# Editing an antibody Fv against a Telluria group cytoplasmic protein

The target was a cytoplasmic protein from the Telluria group: MKTEVAQELSNQLSDILGQLDNSVRLVMENCKEEEFHSFREGIGKVMGALVLDVMEPLYATNPEVKPADYA

The starting Fv, numbered sequentially along each chain, was: VH: QVQLQESGAEVMKPGASVKISCKATGYYDYLLDIEWVKQRPGHGLEWIGEIYIRWGGAYYNEKFKGKATFTADTSSNTAYMQLSSLTSEDSAVYYCAREVFGTTYWGQGTTLTVSS VL: DIELTQSPATLSVTPGDSVSLSCRASQSIGDSLHWYQQKSHESPRLLIKYATESVSGIPSRFSGSGSGTDFTLSINSVETEDFGMYFCQQTYELPLTFGGGTKLEIK

Backbone model:
């Protein structure tokens, strides 16, 4: 994979992670405790799959595009 | 590597207040909630509640409302739990914990002893 | 609150034995049941998540089964390092709750 493509993917995937996180905050601030707990559990699973199955492999082959604040 | 570092052991008198810290380092800041758990011999593990460090939102076990208060410092990714009006029933090990993509990591525990 | 009842309270075995630990919920919790190990003077350690899912870094001799109200942690061929306390936890609804634990000890 060319570095410029890997960099664009890293940017897009990081934005997606941020929007998923923002959606959980939206539910926390506007919904009942039970609705929040259920939604947070579901989004947590989605974010886990995105990071472990997609982003980790991307950074394993293209470490130069890994964000500094990515663990 | 995910790490949770708690503040050191405390010895307190009845009626006092104490503040225990939990600093999160390592992996992502997304969904950064810190959970608090109490462990006493003979009483098992009790979930006290949780706080989302970056948003400040908190949920408490009803049993601990009025006893525990959560705060956070987003600049240092540190959660705090204050325990008020201490009694001998508050003597326990207090853990913080965090779930990261299905795996839960625990602090080393903070031992609180409340004695006259 | 959802109660989790663990049995037996104590399980005495010889290294090499295979064992099963039970956790029963007071209501259906789907697969929202997790297993922890706690050794003396240590923090809890996650063994199995969501009733049956493996956790990275945990030996394959640990496995989980069940759903709804009846859950089992199995340890195939117990090793000396496995002795300690085992807790189940539900995350189906708040407040999160733990079982009372099963002590696994050497016979």
């Amino acid at each position: 994979m060319k570095t410029e493509v890997a960099q664009e993917l890293s940017n897009q995937l990081s934005d997606i992670l941020g929007q998923l996180d923002n959606s959980v905050r939206l539910v926390m601030e506007n919904c009942k405790e039970e609705e929040f707990h259920s939604f947070r559990e579901g989004i947590g699973k989605v974010m886990g799959a995105l990071v472990l199955d997609v982003m980790e492999p991307l950074y394993a082959t293209n470490p130069e595009v890994k964000p500094a604040d990515y663990a | 590597q995910v790490q949770l570092q708690e503040s050191g052991a405390e010895v307190m008198k009845p009626g006092a207040s104490v503040k225990i810290s939990c600093k999160a380092t390592g992996y992502y800041d997304y969904l950064l909630d810190i959970e608090w758990v109490k462990q006493r011999p003979g009483h098992g593990l009790e979930w006290i509640g949780e706080i989302y460090i970056r948003w400040g939102g908190a949920y408490y076990n009803e049993k601990f409302k009025g006893k525990a208060t959560f705060t956070a410092d987003t600049s240092s990714n540190t959660a705090y739990m204050q325990l008020s009006s201490l009694t001998s029933e508050d003597s326990a090990v207090y853990y913080c914990a965090r779930e990261v993509f299905g795996t839960t990591y625990w602090g080393q525990g903070t031992t609180l002893t409340v004695s006259s | 609150d959802i109660e989790l009842t663990q049995s037996p309270a104590t399980l005495s075995v010889t290294p090499g034995d295979s064992v099963s630990l039970s956790c029963r919920a007071s209501q259906s919790i789907g697969d929202s049941l997790h297993w922890y190990q706690q050794k003396s003077h240590e923090s809890p350690r996650l063994l199995i998540k969501y009733a049956t899912e493996s956790v990275s870094g945990i030996p394959s001799r640990f496995s989980g089964s069940g759903s709804g109200t009846d859950f089992t942690l199995s340890i195939n061929s117990v090793e000396t390092e496995d002795f300690g306390m085992y807790f189940c936890q539900q995350t189906y609804e708040l407040p999160l709750t733990f079982g009372g634990g099963t002590k696994l000890e050497i016979k």

All structures and binding effects described here were predicted by computation, and none was measured.

## Light-chain p.Leu94Tyr

Light-chain Leu94 in CDR-L3, changed here to tyrosine, had rested against target Glu33 and His37. Computed binding went up, and this design became the current lead. Tyr94 kept both partners, while the light-chain Tyr92 backbone gained a hydrogen bond to target His37. The ring may have settled the loop against that helix.

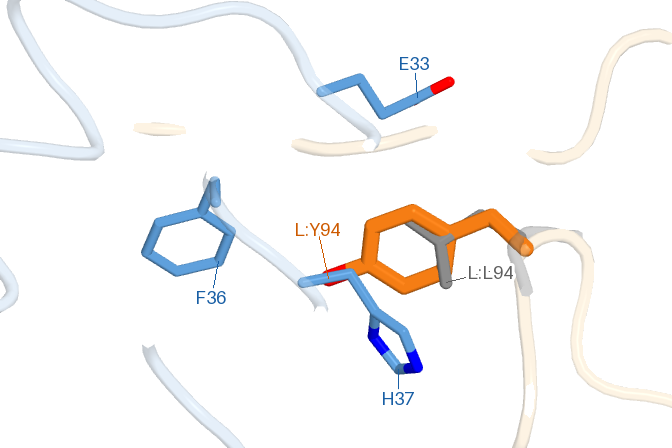
Light-chain p.Leu94Tyr near target Glu33, Phe36 and His37, with the old side chain gray, the new one orange and target residues blue. Only one of the repeated predictions is pictured each time, with dashes for its possible hydrogen bonds; the text counts only contacts that most of the models share.

## Heavy-chain p.Tyr30Val + p.Tyr52Arg + p.Trp55Val + light-chain p.Tyr94Asn

Four aromatics were replaced. Heavy-chain Tyr30 in CDR-H1 had covered target Leu17, Gly18, Asp21 and Met47. In CDR-H2, Tyr52 had touched target Met28, Phe36 and Arg40, and Trp55 target Asp21, Val24, Arg25 and Met28. Light-chain Tyr94 had met target Glu33 and His37.

The design was expected to be a much weaker binder than the current lead. It could not be placed reliably, so lost aromatic packing was only a plausible explanation.

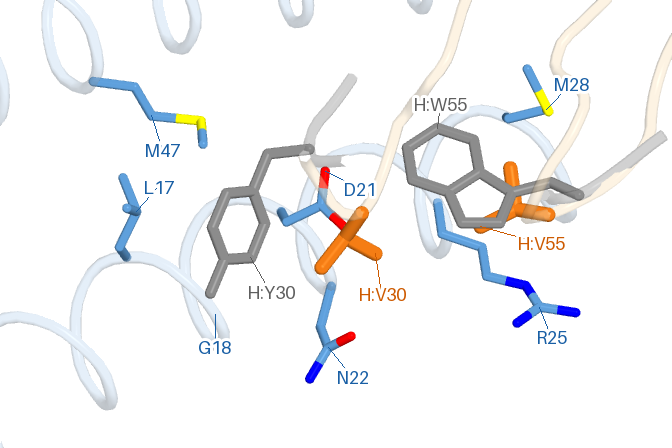
Heavy-chain p.Tyr30Val + p.Trp55Val, overlaid on the earlier pose, near target Leu17, Asp21, Met28 and Met47.

## Heavy-chain p.Tyr27Ala + p.Tyr30Arg + p.Tyr59Asp + light-chain p.Tyr50His

Heavy-chain Tyr30 was edited with three other tyrosines. Heavy-chain Tyr27 (CDR-H1) had touched target Ala71, and heavy-chain Tyr59 (CDR-H2) target Met28, Glu33 and Phe36. Light-chain Tyr50 (CDR-L2) had reached target Glu41 and Lys45.

Computed binding dropped sharply. No dependable model of the complex emerged, and no single edit could be blamed.

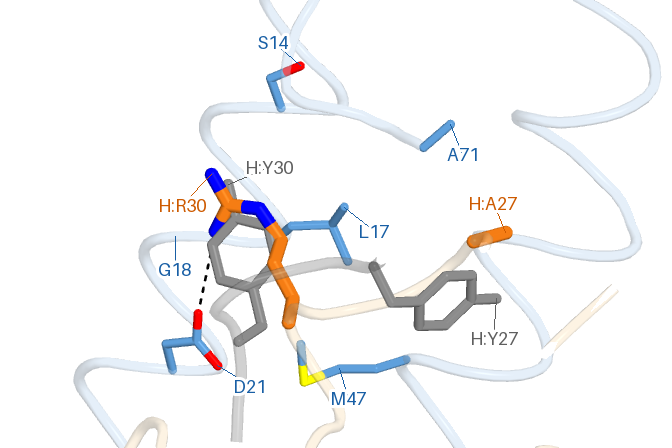
Heavy-chain p.Tyr30Arg + p.Tyr27Ala near target Leu17, Asp21, Met47 and Ala71.

## Heavy-chain p.Tyr28Trp + p.Glu99Tyr + light-chain p.Thr91Gln + p.Glu93Thr

Heavy-chain Tyr28 (CDR-H1) had contacted target Glu56, Tyr70 and Ala71, while Glu99 (CDR-H3) had formed a salt bridge with target Arg40. In CDR-L3, the Thr91 backbone had hydrogen-bonded to target His37, which light-chain Glu93 only grazed.

With these four replaced, computed binding went down. Trp28 reached a wider patch, including target Leu17 and Met55, and Thr93 hydrogen-bonded to target Glu33. Losing the Glu99 salt bridge and some packing elsewhere may have outweighed those gains.

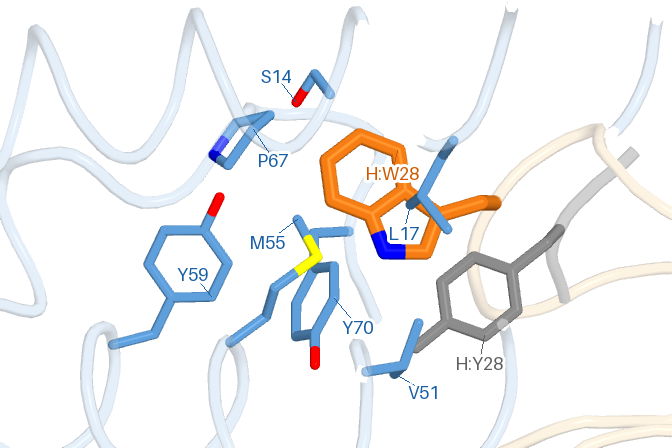
Heavy-chain p.Tyr28Trp near target Ser14, Leu17, Met55, Pro67 and Tyr70.

## Heavy-chain p.Tyr30Ser

This edit alone removed the ring lying across target Leu17, Gly18, Asp21 and Met47. A much weaker binder was expected. Serine merely brushed Asp21, and heavy-chain Leu31 lost its backbone hydrogen bond to that residue. The tyrosine probably both covered the patch and held its neighbour in position.

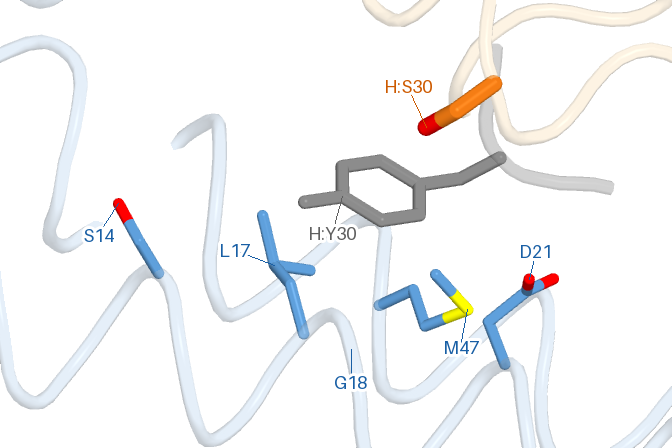
Heavy-chain p.Tyr30Ser near target Leu17, Gly18, Asp21 and Met47.

## Heavy-chain p.Tyr27Val + p.Leu31Tyr + p.Gly57Leu + light-chain p.Tyr92Glu

Heavy-chain Leu31 (CDR-H1) had sat among target Val24, Arg40 and Met47, its backbone bonded to Asp21. Heavy-chain Tyr27 had met target Ala71, Gly57 (CDR-H2) had skimmed target Met28, and light-chain Tyr92 had bonded to target His37.

Computed binding fell far below that of the current lead. Leu57 added packing and Glu92 kept its backbone bond, but Val27 made little contact and Tyr31 touched only target Gly44 and Met47. The bulkier ring may have fitted the leucine's site poorly.

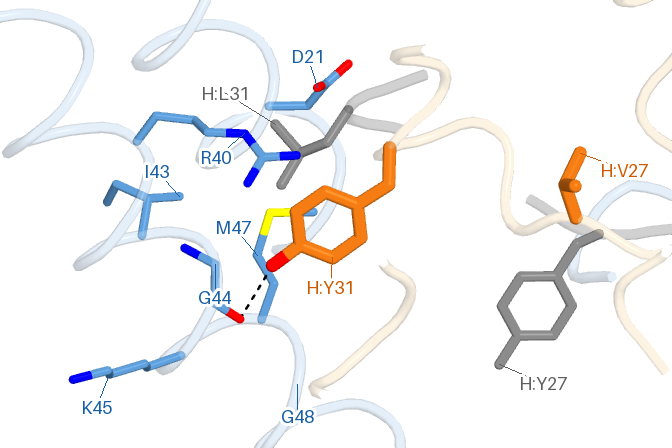
Heavy-chain p.Leu31Tyr + p.Tyr27Val near target Asp21, Arg40, Gly44 and Met47.

## Heavy-chain p.Tyr30Trp + light-chain p.Tyr92Phe + p.Glu93Tyr + p.Leu96Gly

The heavy-chain ring over target Leu17 and Met47 was enlarged, alongside edits to three CDR-L3 residues that had bonded to or brushed target His37. This design was expected to be a weaker binder.

Trp30 retained most of the tyrosine's partners, but none of the edited light-chain residues held a steady contact. Heavy-chain Tyr52 also lost its hydrogen bond to target Arg40 and its packing against Phe36, so the cost may have arisen away from the tryptophan.

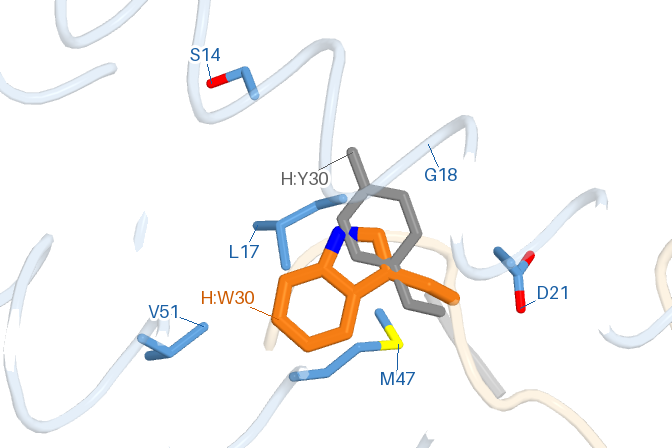
Heavy-chain p.Tyr30Trp near target Leu17, Asp21 and Met47.

## Light-chain p.Tyr94Arg

Arginine replaced the tyrosine lying against target Glu33 and His37. Computed binding went down steeply. Arg94 hydrogen-bonded to His37 but left Glu33, despite their opposite charges, and the light-chain Tyr92 backbone bond disappeared. The site appeared to prefer an uncharged side chain, such as leucine or tyrosine, spanning both target residues.

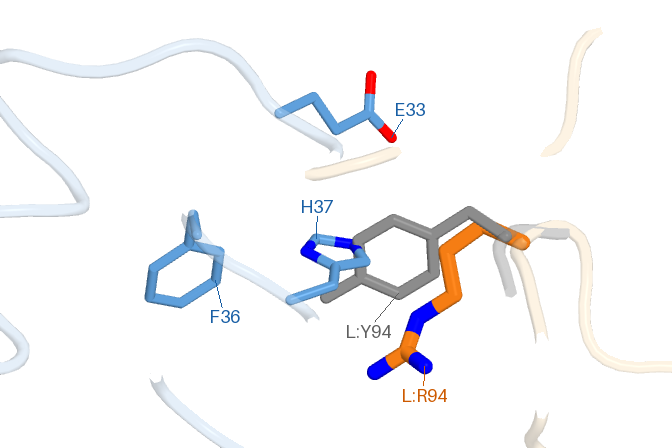
Light-chain p.Tyr94Arg near target Glu33, Phe36 and His37.

## Light-chain p.Tyr50Asp

Light-chain Tyr50 had hydrogen-bonded to target Glu41 and leaned on Lys45. With aspartate there, a weaker binder was expected. Asp50 made no lasting contact, and the salt bridge from heavy-chain Glu99 to target Arg40 was lost. Aspartate was probably too short, and Glu41 may have repelled it.

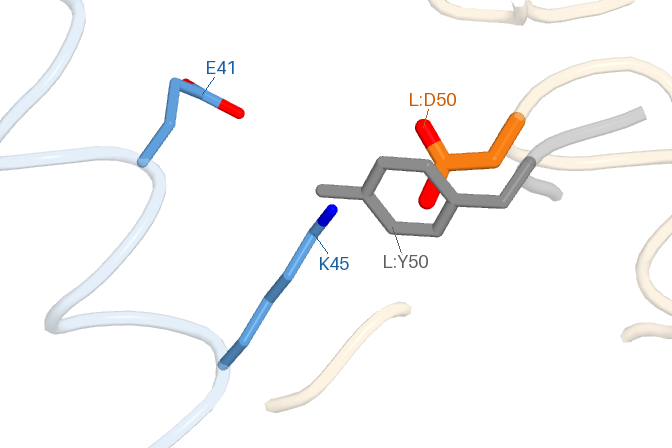
Light-chain p.Tyr50Asp near target Glu41 and Lys45.

## Heavy-chain p.Glu99Met

Neutral methionine replaced a glutamate that had paired with target Arg40 but also sat near the like charge of target Glu41. Computed binding went down. Met99 made only a backbone hydrogen bond to Arg40, suggesting that relief from repulsion did not repay the lost salt bridge.

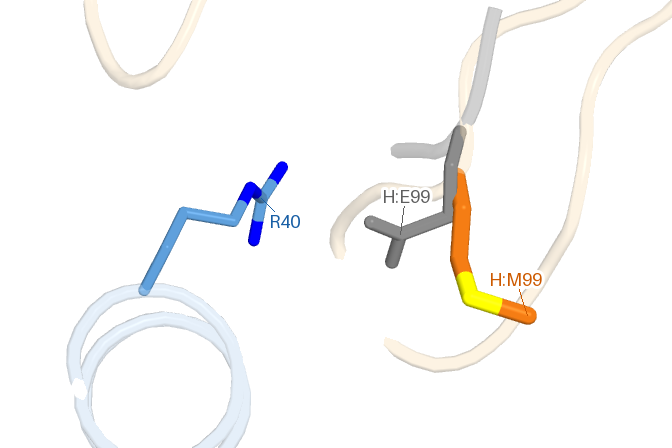
Heavy-chain p.Glu99Met near target Arg40.

## Heavy-chain p.Leu31Ile + p.Phe101Asn

Heavy-chain Leu31 had engaged target Asp21, Val24, Arg40 and Met47, and Phe101 (CDR-H3) had covered target Met47, Gly48 and Val51. The edited design was expected to be a far weaker binder.

Ile31 kept only Met47 and Asn101 only Gly48, while heavy-chain Tyr30 also came away from Met47. The hydrophobic cluster around that methionine seemed to have loosened, though either edit could have been responsible.

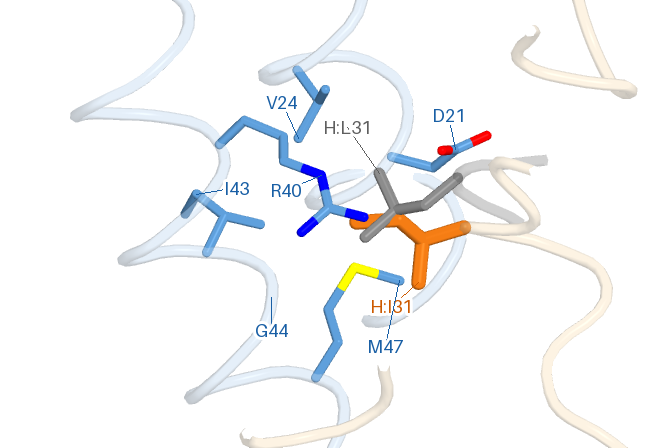
Heavy-chain p.Leu31Ile near target Asp21, Val24, Arg40 and Met47.

## Heavy-chain p.Tyr28Asn + p.Leu31Tyr + p.Trp55Asp + p.Tyr59Lys

Heavy-chain Tyr28 had lain by target Tyr70, heavy-chain Leu31 and Trp55 had shared target Asp21 and Val24, and heavy-chain Tyr59 had covered target Met28, Glu33 and Phe36.

Computed binding fell greatly, and the predicted placement was too uncertain to read contacts from. Putting charges against a partly hydrophobic surface may have contributed.

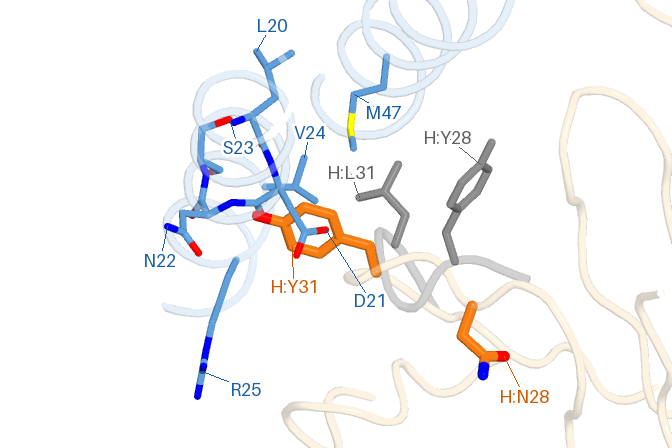
Heavy-chain p.Leu31Tyr + p.Tyr28Asn, overlaid on the earlier pose, near target Asp21, Val24 and Met47.

## Heavy-chain p.Glu99Arg + p.Gly102Thr

In CDR-H3, one edit reversed the charge facing target Arg40 and Glu41, and the other replaced a glycine that had no steady contact. Computed binding went up, and both edits joined light-chain Tyr94 in the current lead.

Arg99 formed a salt bridge with Glu41 and a backbone hydrogen bond to Arg40. Thr102 rested against target Lys45, and heavy-chain Phe101 gained a backbone bond to Arg40. Unlike methionine or tyrosine, arginine replaced the lost salt bridge with another, a likely benefit that could not be separated from the threonine's effect.

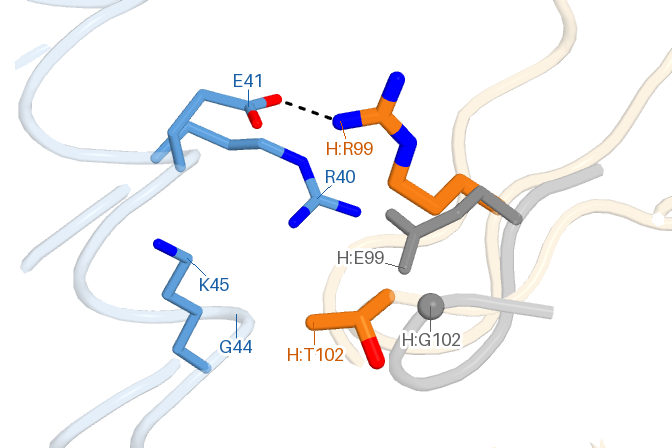
Heavy-chain p.Glu99Arg + p.Gly102Thr near target Arg40, Glu41, Gly44 and Lys45.

## Heavy-chain p.Tyr27Trp + light-chain p.Tyr94Leu

Heavy-chain Tyr27, by now only grazing target Val51 and Ala71, was enlarged, and light-chain Tyr94, against target Glu33 and His37, reverted to leucine. Computed binding was essentially unchanged, so the current lead stayed.

Trp27 lay against target Val51, Tyr70 and Ala71. Leu94 kept both partners, but the light-chain Tyr92 backbone bond vanished. Gain and loss may have cancelled.

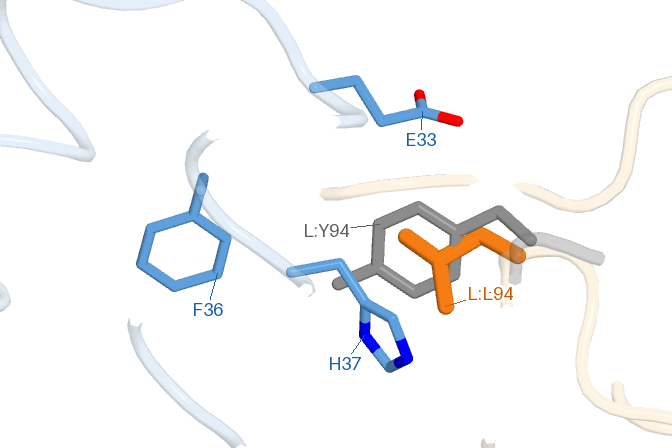
Light-chain p.Tyr94Leu near target Glu33, Phe36 and His37.

## Heavy-chain p.Asp29Lys

Lysine replaced a CDR-H1 aspartate that had no regular partner on the target. The result was expected to be a weaker binder. Lys29 formed a salt bridge with target Asp69, but light-chain Asp31 lost its own with target Lys45, and heavy-chain Leu31 and Trp55 lost packing against target Asp21. The new pair may have come at the expense of the wider fit.

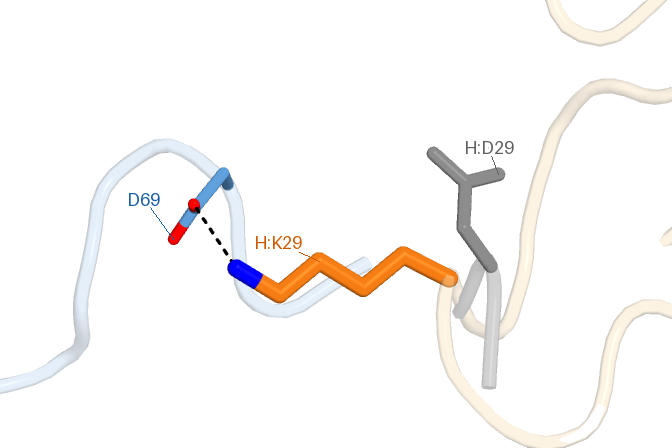
Heavy-chain p.Asp29Lys near target Asp69.

## Light-chain p.Thr91Asn

Asparagine replaced the threonine whose backbone had hydrogen-bonded to target His37. Computed binding held about level, and the edit was not kept. Asn91 preserved that bond and added one to target Glu41, perhaps offset by loss of the salt bridge between light-chain Asp31 and target Lys45.

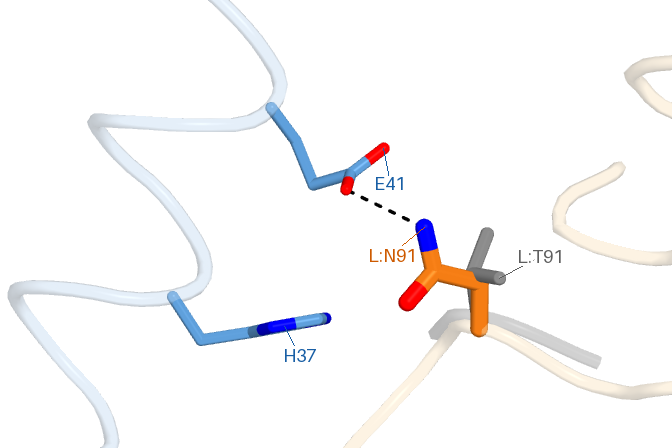
Light-chain p.Thr91Asn near target His37 and Glu41.

## Heavy-chain p.Tyr27Trp + p.Tyr28Leu + p.Asp29Lys + light-chain p.Tyr94Leu

Three earlier edits were combined with leucine in place of heavy-chain Tyr28, which had rested on target Val51 and Tyr70. Its neighbours Tyr27 and Asp29 had made little or no contact, and light-chain Tyr94 had touched target Glu33 and His37. This design was expected to be a stronger binder and became the current lead.

Trp27 covered target Val51, Tyr70 and Ala71, Lys29 paired with target Asp69, and Leu94 kept its partners. Leu28 had no steady contact. It may have made room for its neighbours, but it was never tested alone, and the contacts did not fully explain the gain.

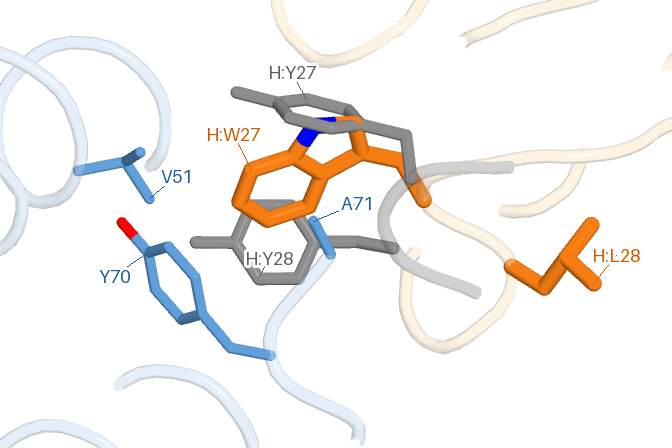
Heavy-chain p.Tyr27Trp + p.Tyr28Leu near target Val51, Tyr70 and Ala71.

## The resulting design and what the target favored

That design was the best overall and was expected to be a much stronger binder than the start, with a confidently predicted interface. It carried heavy-chain p.Tyr27Trp + p.Tyr28Leu + p.Asp29Lys + p.Glu99Arg + p.Gly102Thr, and its light chain was back to the original.

Its sequence was: VH: QVQLQESGAEVMKPGASVKISCKATGWLKYLLDIEWVKQRPGHGLEWIGEIYIRWGGAYYNEKFKGKATFTADTSSNTAYMQLSSLTSEDSAVYYCARRVFTTTYWGQGTTLTVSS VL: DIELTQSPATLSVTPGDSVSLSCRASQSIGDSLHWYQQKSHESPRLLIKYATESVSGIPSRFSGSGSGTDFTLSINSVETEDFGMYFCQQTYELPLTFGGGTKLEIK

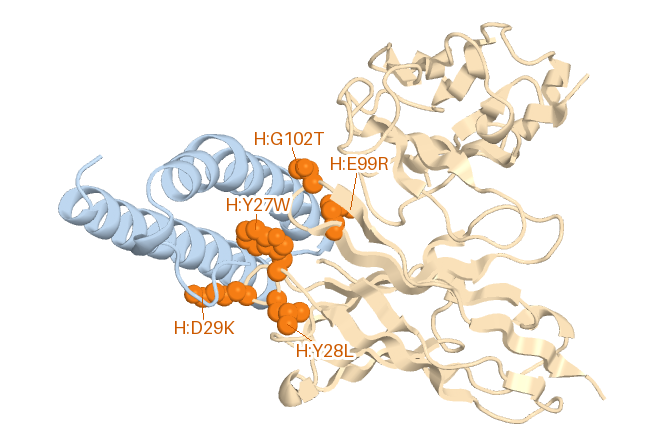
The whole final complex, with the target pale blue, the binder pale orange and side chains that differ from the start as orange spheres.

The predictions favored a hydrophobic heavy-chain core around target Met47: an aromatic at position 30, leucine at 31 and phenylalanine at 101. Heavy-chain Tyr52, Trp55 and Tyr59 covered the surface around target Met28. Of these six, only Tyr30 was tested alone.

At target Arg40, Glu41 and Lys45, the favored design offered charged and polar partners: heavy-chain Asp33, Arg99 and Thr102, with light-chain Asp31 and Tyr50. Target His37 was suited by a backbone bond from light-chain position 91 and by leucine or tyrosine at 94. Heavy-chain Trp27 and Lys29 engaged the target's tail, but raised computed binding only in the combination that included Leu28.

The predictions disfavored serine at heavy-chain 30, a neutral residue at heavy-chain 99, aspartate at light-chain 50, arginine at light-chain 94, and stripping several core aromatics at once. A new hydrogen bond or salt bridge did not by itself ensure higher computed binding.